The target is a DUF2240 family protein from Archaea.

Target sequence: MDDLETCVAAVFKRKGKNVVTETEFVFAVSLDYRWFTPKEAQELLDLAIKKGLIIRSEDFLKPAFDPKDQDIPMSFRPSKGILSSEMEEEISVFSKLLRDISNSSGMKKRDVVARINKIQEKVGVDVEVAALLMARDSGLDPNQYFEEVWKEVCEK

Starting minibinder sequence: PDWANMSPEELREYFRSLEGLSPEEYLREFNKSWQEMKEQGVSVEQFPVVIQYNWPVIDKFLEKDQ

A model of the two together, with the target as the first chain:
Amino acid sequence: MDDLETCVAAVFKRKGKNVVTETEFVFAVSLDYRWFTPKEAQELLDLAIKKGLIIRSEDFLKPAFDPKDQDIPMSFRPSKGILSSEMEEEISVFSKLLRDISNSSGMKKRDVVARINKIQEKVGVDVEVAALLMARDSGLDPNQYFEEVWKEVCEK
Amino acid sequence: PDWANMSPEELREYFRSLEGLSPEEYLREFNKSWQEMKEQGVSVEQFPVVIQYNWPVIDKFLEKDQ
């Protein structure tokens, strides 16, 4: 069961409405249910719209599915990680590389970035090549990243 | 060169033909070729060949400043 879809269903189902304003959605998530801060609630809304779970028309929101079909426990609370997990799927492969290099090498992400930039200065390669070199040197297998890196490089 | 239409074997032979260059000249040609390949949108099958074939020259250049 998708926690994001469950959050969306819970808002509409608990308010008893098929249409809410953006303000009502944000206040429900942040103030009424206290799942997230108002800023995080806006991020949740933006993500739900991007994923096609909420249809926005001007200032009004409606679900792209029937919330009545969801069986939502009264005690349901999403984890704070739902925003991080869903956003990670949409983060570029470069961000994934930085995380994996940082974890494998024990270096902080900003230090990994600094070293990648130093490699670029020394040898003049593009950042994706420098990141793949860092992955190799950190003990990762750069072959795991080639296809994803290339897809992102070719996007214009 | 028409990078998008080169096979992996043709790419290997291209870079092999450059092995007479100094490491600095070779790396300059690699970086130029890399930018051209990105502009042409070469296939995913060509990308690993280009990177893997050129690791040694990149390593050699980095070792120079140790």

All structures and binding effects described here are computed predictions, not measurements.

## Design 1: Trp55 and Asp59

W55H+D59E is predicted to be severely damaging, and the starting binder remains the parent sequence. In the binder's third helix, Trp55 lies against target Leu132, Leu133 and Arg136, while Asp59 forms a salt bridge to that arginine. The mutant cannot be placed reliably on the target. Histidine may be too small and polar to cover the leucines, but the longer glutamate could share the blame.

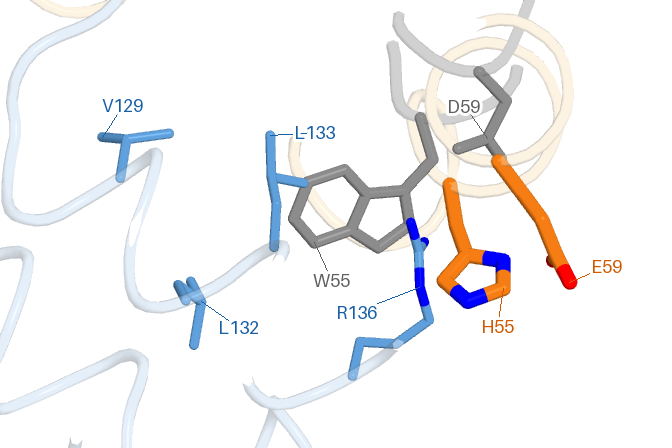
W55H+D59E, with old side chains in gray, new ones in orange, and target Val129, Leu132, Leu133 and Arg136 in blue. Dashes in these pictures mark polar contacts in a single prediction; the discussion ignores those that don't recur across predictions.

## Design 2: Gly41 and Val44

G41K+V44A is predicted to be neutral and is not kept. Loop position 41 only grazes target Cys154 as either glycine or lysine. In the third helix, alanine reduces Val44's contact with target Glu147 to a light touch. Neither position seems to contribute much with these side chains.

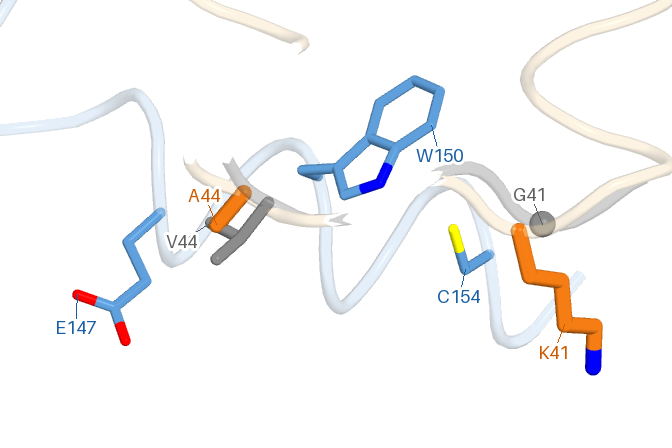
G41K+V44A beside target Glu147, Trp150 and Cys154.

## Design 3: Asn31 and Val42

N31K+V42I ranks better and becomes the parent sequence. In the second helix, Asn31 hydrogen-bonds to the backbone of target Val123 and Gly124, whereas lysine simply rests against Val123. In the loop, Ile42 keeps valine's packing and backbone hydrogen bond with target Trp150. Binder Phe30 gains contact with target Val123, but binder Gln35 loses its hydrogen bond to target Asp126. These mixed changes do not clearly explain the gain.

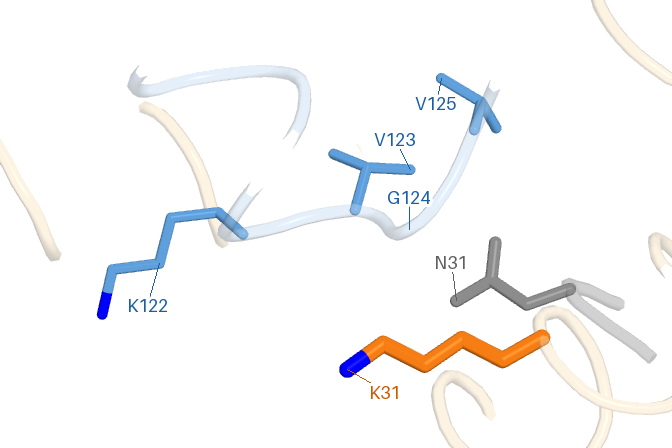
N31K beside target Lys122, Val123, Gly124 and Val125.

## Design 4: Leu27 and Phe47

L27Q+F47I is predicted to be highly deleterious and is dropped. Binder Leu27 meets target Val123, and Phe47 reaches from the third helix into a hydrophobic patch formed by target Val129, Leu132, Phe146, Val149 and Trp150. No dependable binding arrangement emerges for the mutant. Isoleucine probably cannot fill the ring's place, although the polar glutamine may also hurt.

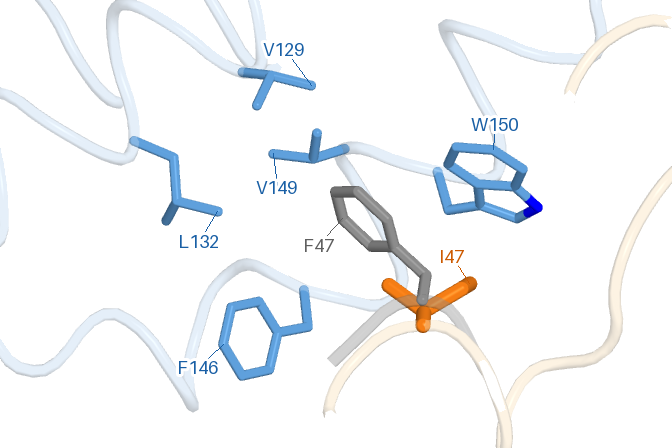
F47I among target Val129, Leu132, Phe146, Val149 and Trp150.

## Design 5: Phe30 and Leu62

With F30I+L62W the binder ranks far worse, so the parent sequence stands. Phe30, in the second helix, covers target Val123 and Val125, and Leu62, in the third, meets target Ile119. The mutant complex is too uncertain to show new contacts. Lost aromatic surface at 30 and crowding at 62 are both plausible causes.

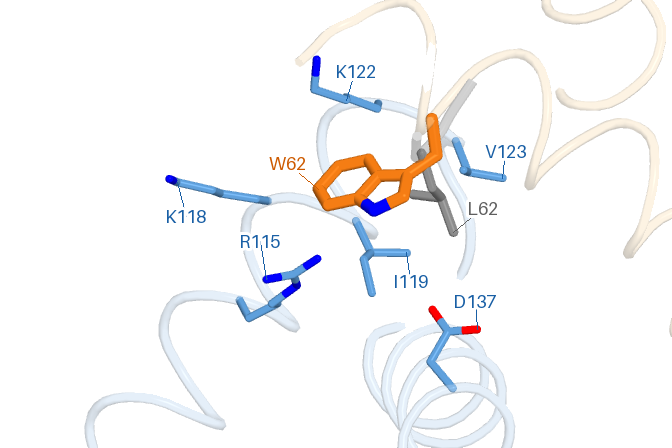
L62W near target Lys118, Ile119, Lys122 and Val123.

## Design 6: Lys38 and Gln66

K38F+Q66E ranks worse and is set aside. In the second helix, phenylalanine trades Lys38's salt bridge to target Asp126 for contact with Cys154, while still touching Val153. At the binder's C-terminus, Glu66 turns a faint contact with target Arg115 into a salt bridge. The result suggests that a terminal ion pair cannot make up for one lost beside the hydrophobic patch.

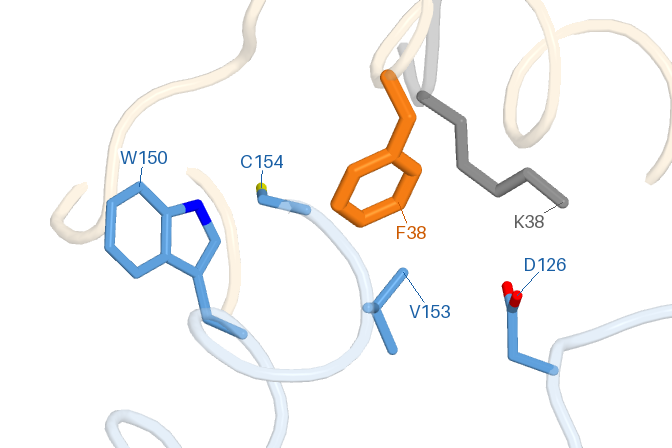
K38F with target Asp126, Trp150, Val153 and Cys154.

## Design 7: Val44 and Pro48

V44Y+P48R is predicted to be advantageous, and both third-helix mutations carry forward. Where valine reaches only target Glu147, Tyr44 also meets the rings of target Phe146 and Trp150. Arg48 keeps proline's contact with Phe146 and adds a hydrogen bond to target Asn143. Wider aromatic coverage, the new polar contact or both could account for the gain.

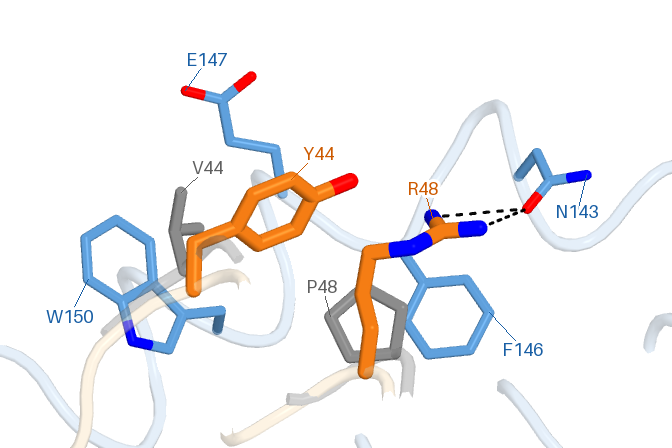
V44Y+P48R against target Asn143, Phe146, Glu147 and Trp150.

## Design 8: Phe47 and Ile51

F47V+I51M ranks far worse and is discarded. Val47 still meets target Phe146 and Trp150 but loses the phenyl ring's reach to Val129, Val149 and Cys154. One helical turn along, Met51 keeps isoleucine's contact with target Phe146 and picks up Val129. Together with design 4, this points to a need for a large ring at 47, though neither design changes that position alone.

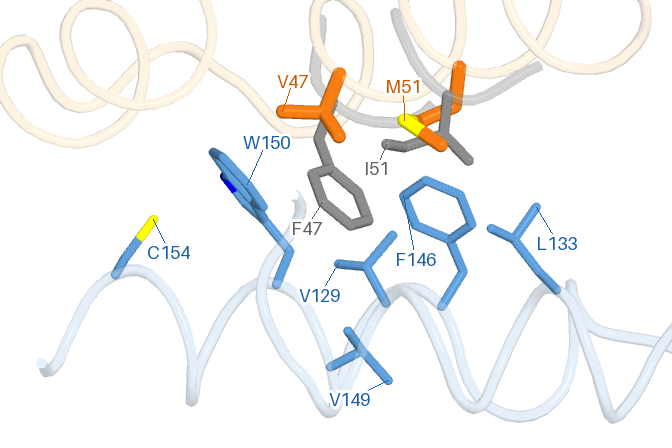
F47V+I51M among target Val129, Phe146, Val149, Trp150 and Cys154.

## Design 9: Trp34 and Lys38

W34Y+K38R is predicted to be beneficial and gives the new parent sequence. In the second helix, Tyr34 retains tryptophan's contacts with target Val125 and Val129 and its hydrogen bond to Asp126. It gives up target Val153 but also bonds to the Asp126 backbone. Arg38 preserves lysine's salt bridge to the same aspartate, so the pair may satisfy this polar spot more fully.

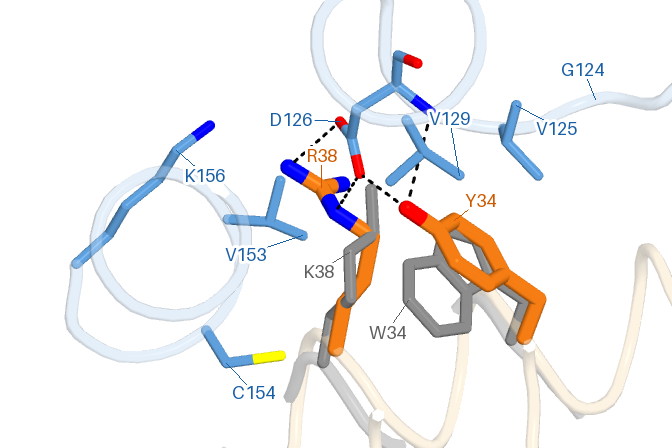
W34Y+K38R around target Val125, Asp126, Val129 and Val153.

## Design 10: Ser43 and Phe61

S43F+F61Y is predicted to be damaging and is not retained. Loop position 43 only brushes target Trp150 before and after, and Tyr61, in the third helix, lies against target Lys122 as phenylalanine does. The contacts do not explain the decline.

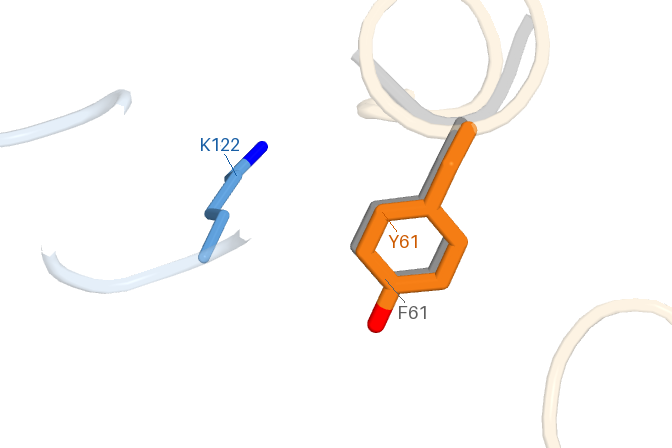
F61Y beside target Lys122.

## Design 11: Ser43 and Phe61

S43M+F61D ranks far worse, leaving the parent sequence unchanged. Met43, like serine, hardly reaches target Trp150. Asp61 keeps contact with target Lys122 and adds a salt bridge to it, but binder Tyr34, Phe47 and Leu62 lose contact with target Val129, Cys154 and Val123, respectively. The ion pair may be poor compensation for the ring and this lost packing.

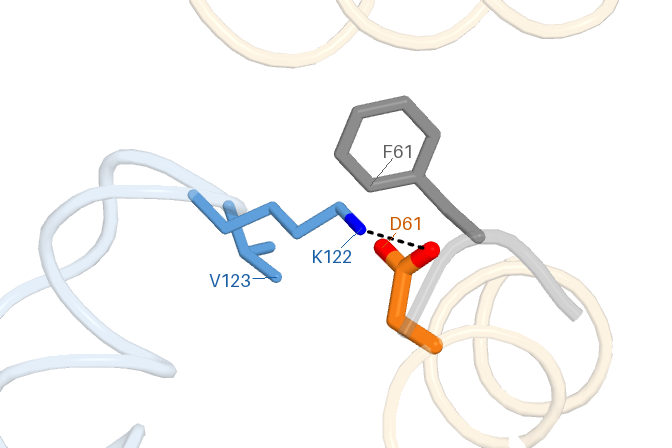
F61D beside target Lys122 and Val123.

## Design 12: Tyr34 and Phe61

Y34R+F61Q is predicted to be strongly deleterious and is dropped. Arg34 forms a salt bridge to target Asp126 but forfeits tyrosine's bond to its backbone and the contacts with target Val125 and Val129. Gln61 only skims target Lys122, against which phenylalanine rests. Both mutations remove nonpolar contact, a likely source of the penalty.

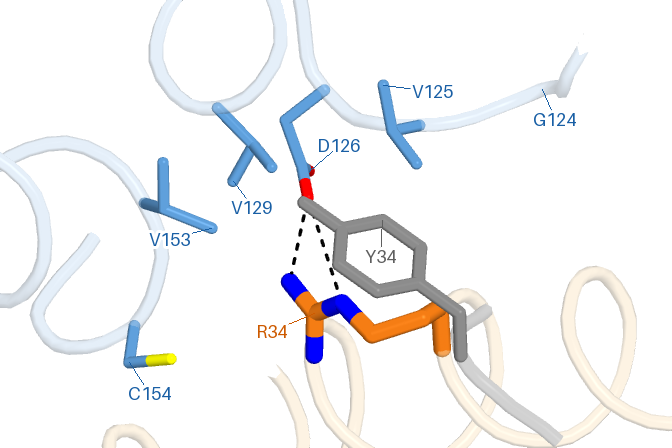
Y34R near target Val125, Asp126 and Val129.

## Design 13: Lys31 and Trp55

The K31Y+W55Q design ranks far worse and is not kept. Tyr31 touches only target Gly124, losing lysine's contact with Val123 and its hydrogen bond to the Lys122 backbone. Trp55 spans target Leu132, Leu133, Arg136, Pro142 and Phe146, of which glutamine retains only Arg136. As in design 1, a smaller polar residue seems ill suited to this broad surface, though the accompanying mutation may contribute.

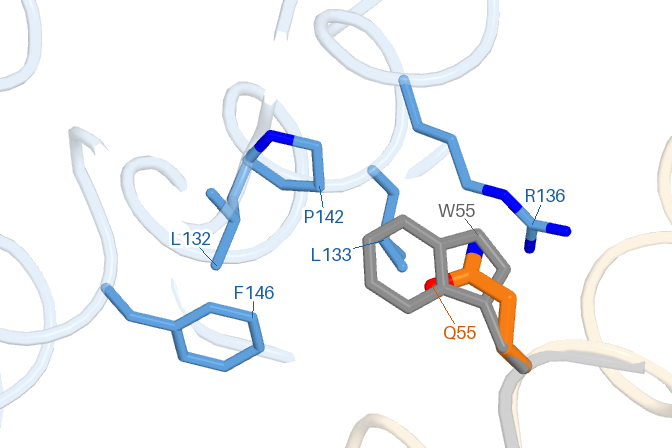
W55Q with target Leu132, Leu133, Arg136, Pro142 and Phe146.

## Design 14: Leu27 and Gly41

L27I+G41K is predicted to be advantageous and enters the parent sequence. In the second helix, Leu27's contact with target Val123 gives way to glancing contacts with Lys122 and Val123. Lys41 stays at the margin near target Cys154 and now brushes Glu155, without a salt bridge. These contacts offer no clear reason for the gain, and G41K also appears in the neutral design 2.

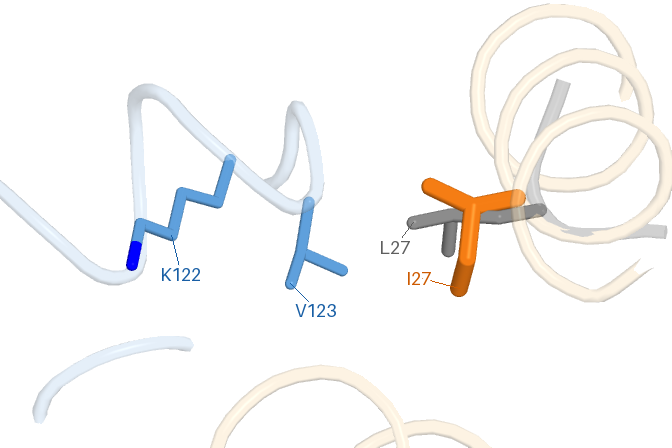
L27I near target Lys122 and Val123.

## Design 15: Gln52 and Asp65

Q52N+D65N ranks better, and both third-helix mutations are kept. Asn52 meets target Phe146 as glutamine does. Asn65 retains aspartate's packing and backbone hydrogen bond with target Lys122 but loses the salt bridge. That ion pair appears dispensable, although the improvement itself is unexplained.

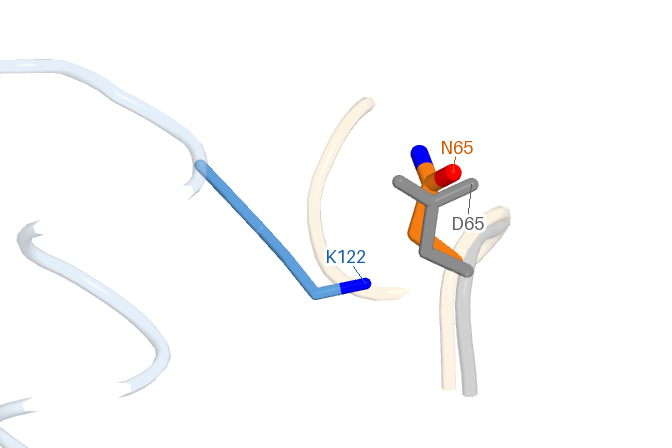
D65N beside target Lys122.

## Design 16: Ile27 and Phe30

I27L+F30N is predicted to be severely damaging and is discarded. Position 27 stays peripheral, but Asn30 makes no lasting contact where phenylalanine covers target Val123 and Val125. Binder Tyr34 also loses its contact with target Val129 and its bond to the Asp126 backbone. Since earlier parent sequences carry Leu27, losing the ring is the likelier cause.

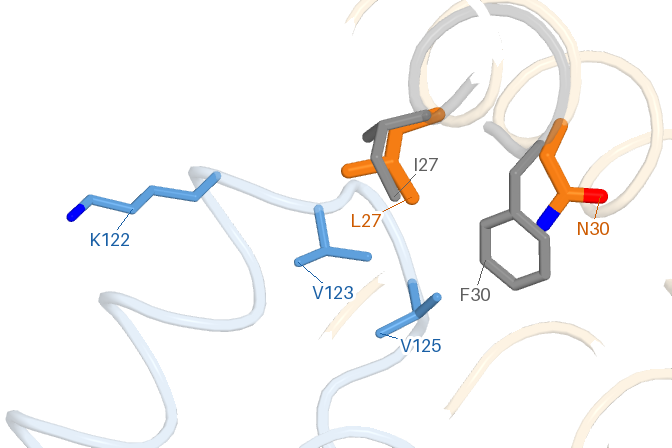
I27L+F30N beside target Lys122, Val123 and Val125.

## What the predictions favor

Design 15 is the best overall. It carries L27I+N31K+W34Y+K38R+G41K+V42I+V44Y+P48R+Q52N+D65N, ranks far better than the starting binder and has a confidently predicted interface.

Final sequence: PDWANMSPEELREYFRSLEGLSPEEYIREFKKSYQEMREQKISYEQFRVVINYNWPVIDKFLEKNQ

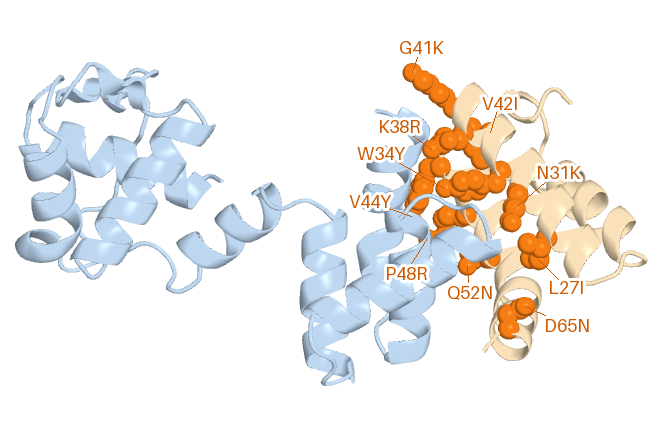
The final complex, with the target in pale blue, the binder in pale orange and side chains that differ from the start as orange spheres.

The predictions favor large aromatic side chains over the target's hydrophobic surface. Binder Phe30 covers target Val123 and Val125, Phe47 fills the patch around target Phe146 and Trp150, and Trp55 lies across target Leu132 and Leu133. Binder Phe61 and Leu62 extend the nonpolar contact to the region around target Lys122.

Polar contacts are favored where they accompany packing. Target Asp126 is best served by tyrosine at binder position 34 and a positive residue at 38. Binder Tyr44 and Arg48 together cover target Phe146 and bond to Asn143. The best design also keeps the salt bridge from Asp59 to target Arg136 and the backbone hydrogen bond from Ile42 to target Trp150.

The predictions argue against smaller or polar residues at binder positions 30, 47 and 55, against removing the charge at 38, and against trading the rings at 34 or 61 for salt bridges. Every design that replaces Phe61 ranks worse or far worse, even with tyrosine. Because all mutations come in pairs, these preferences for individual positions remain inferences.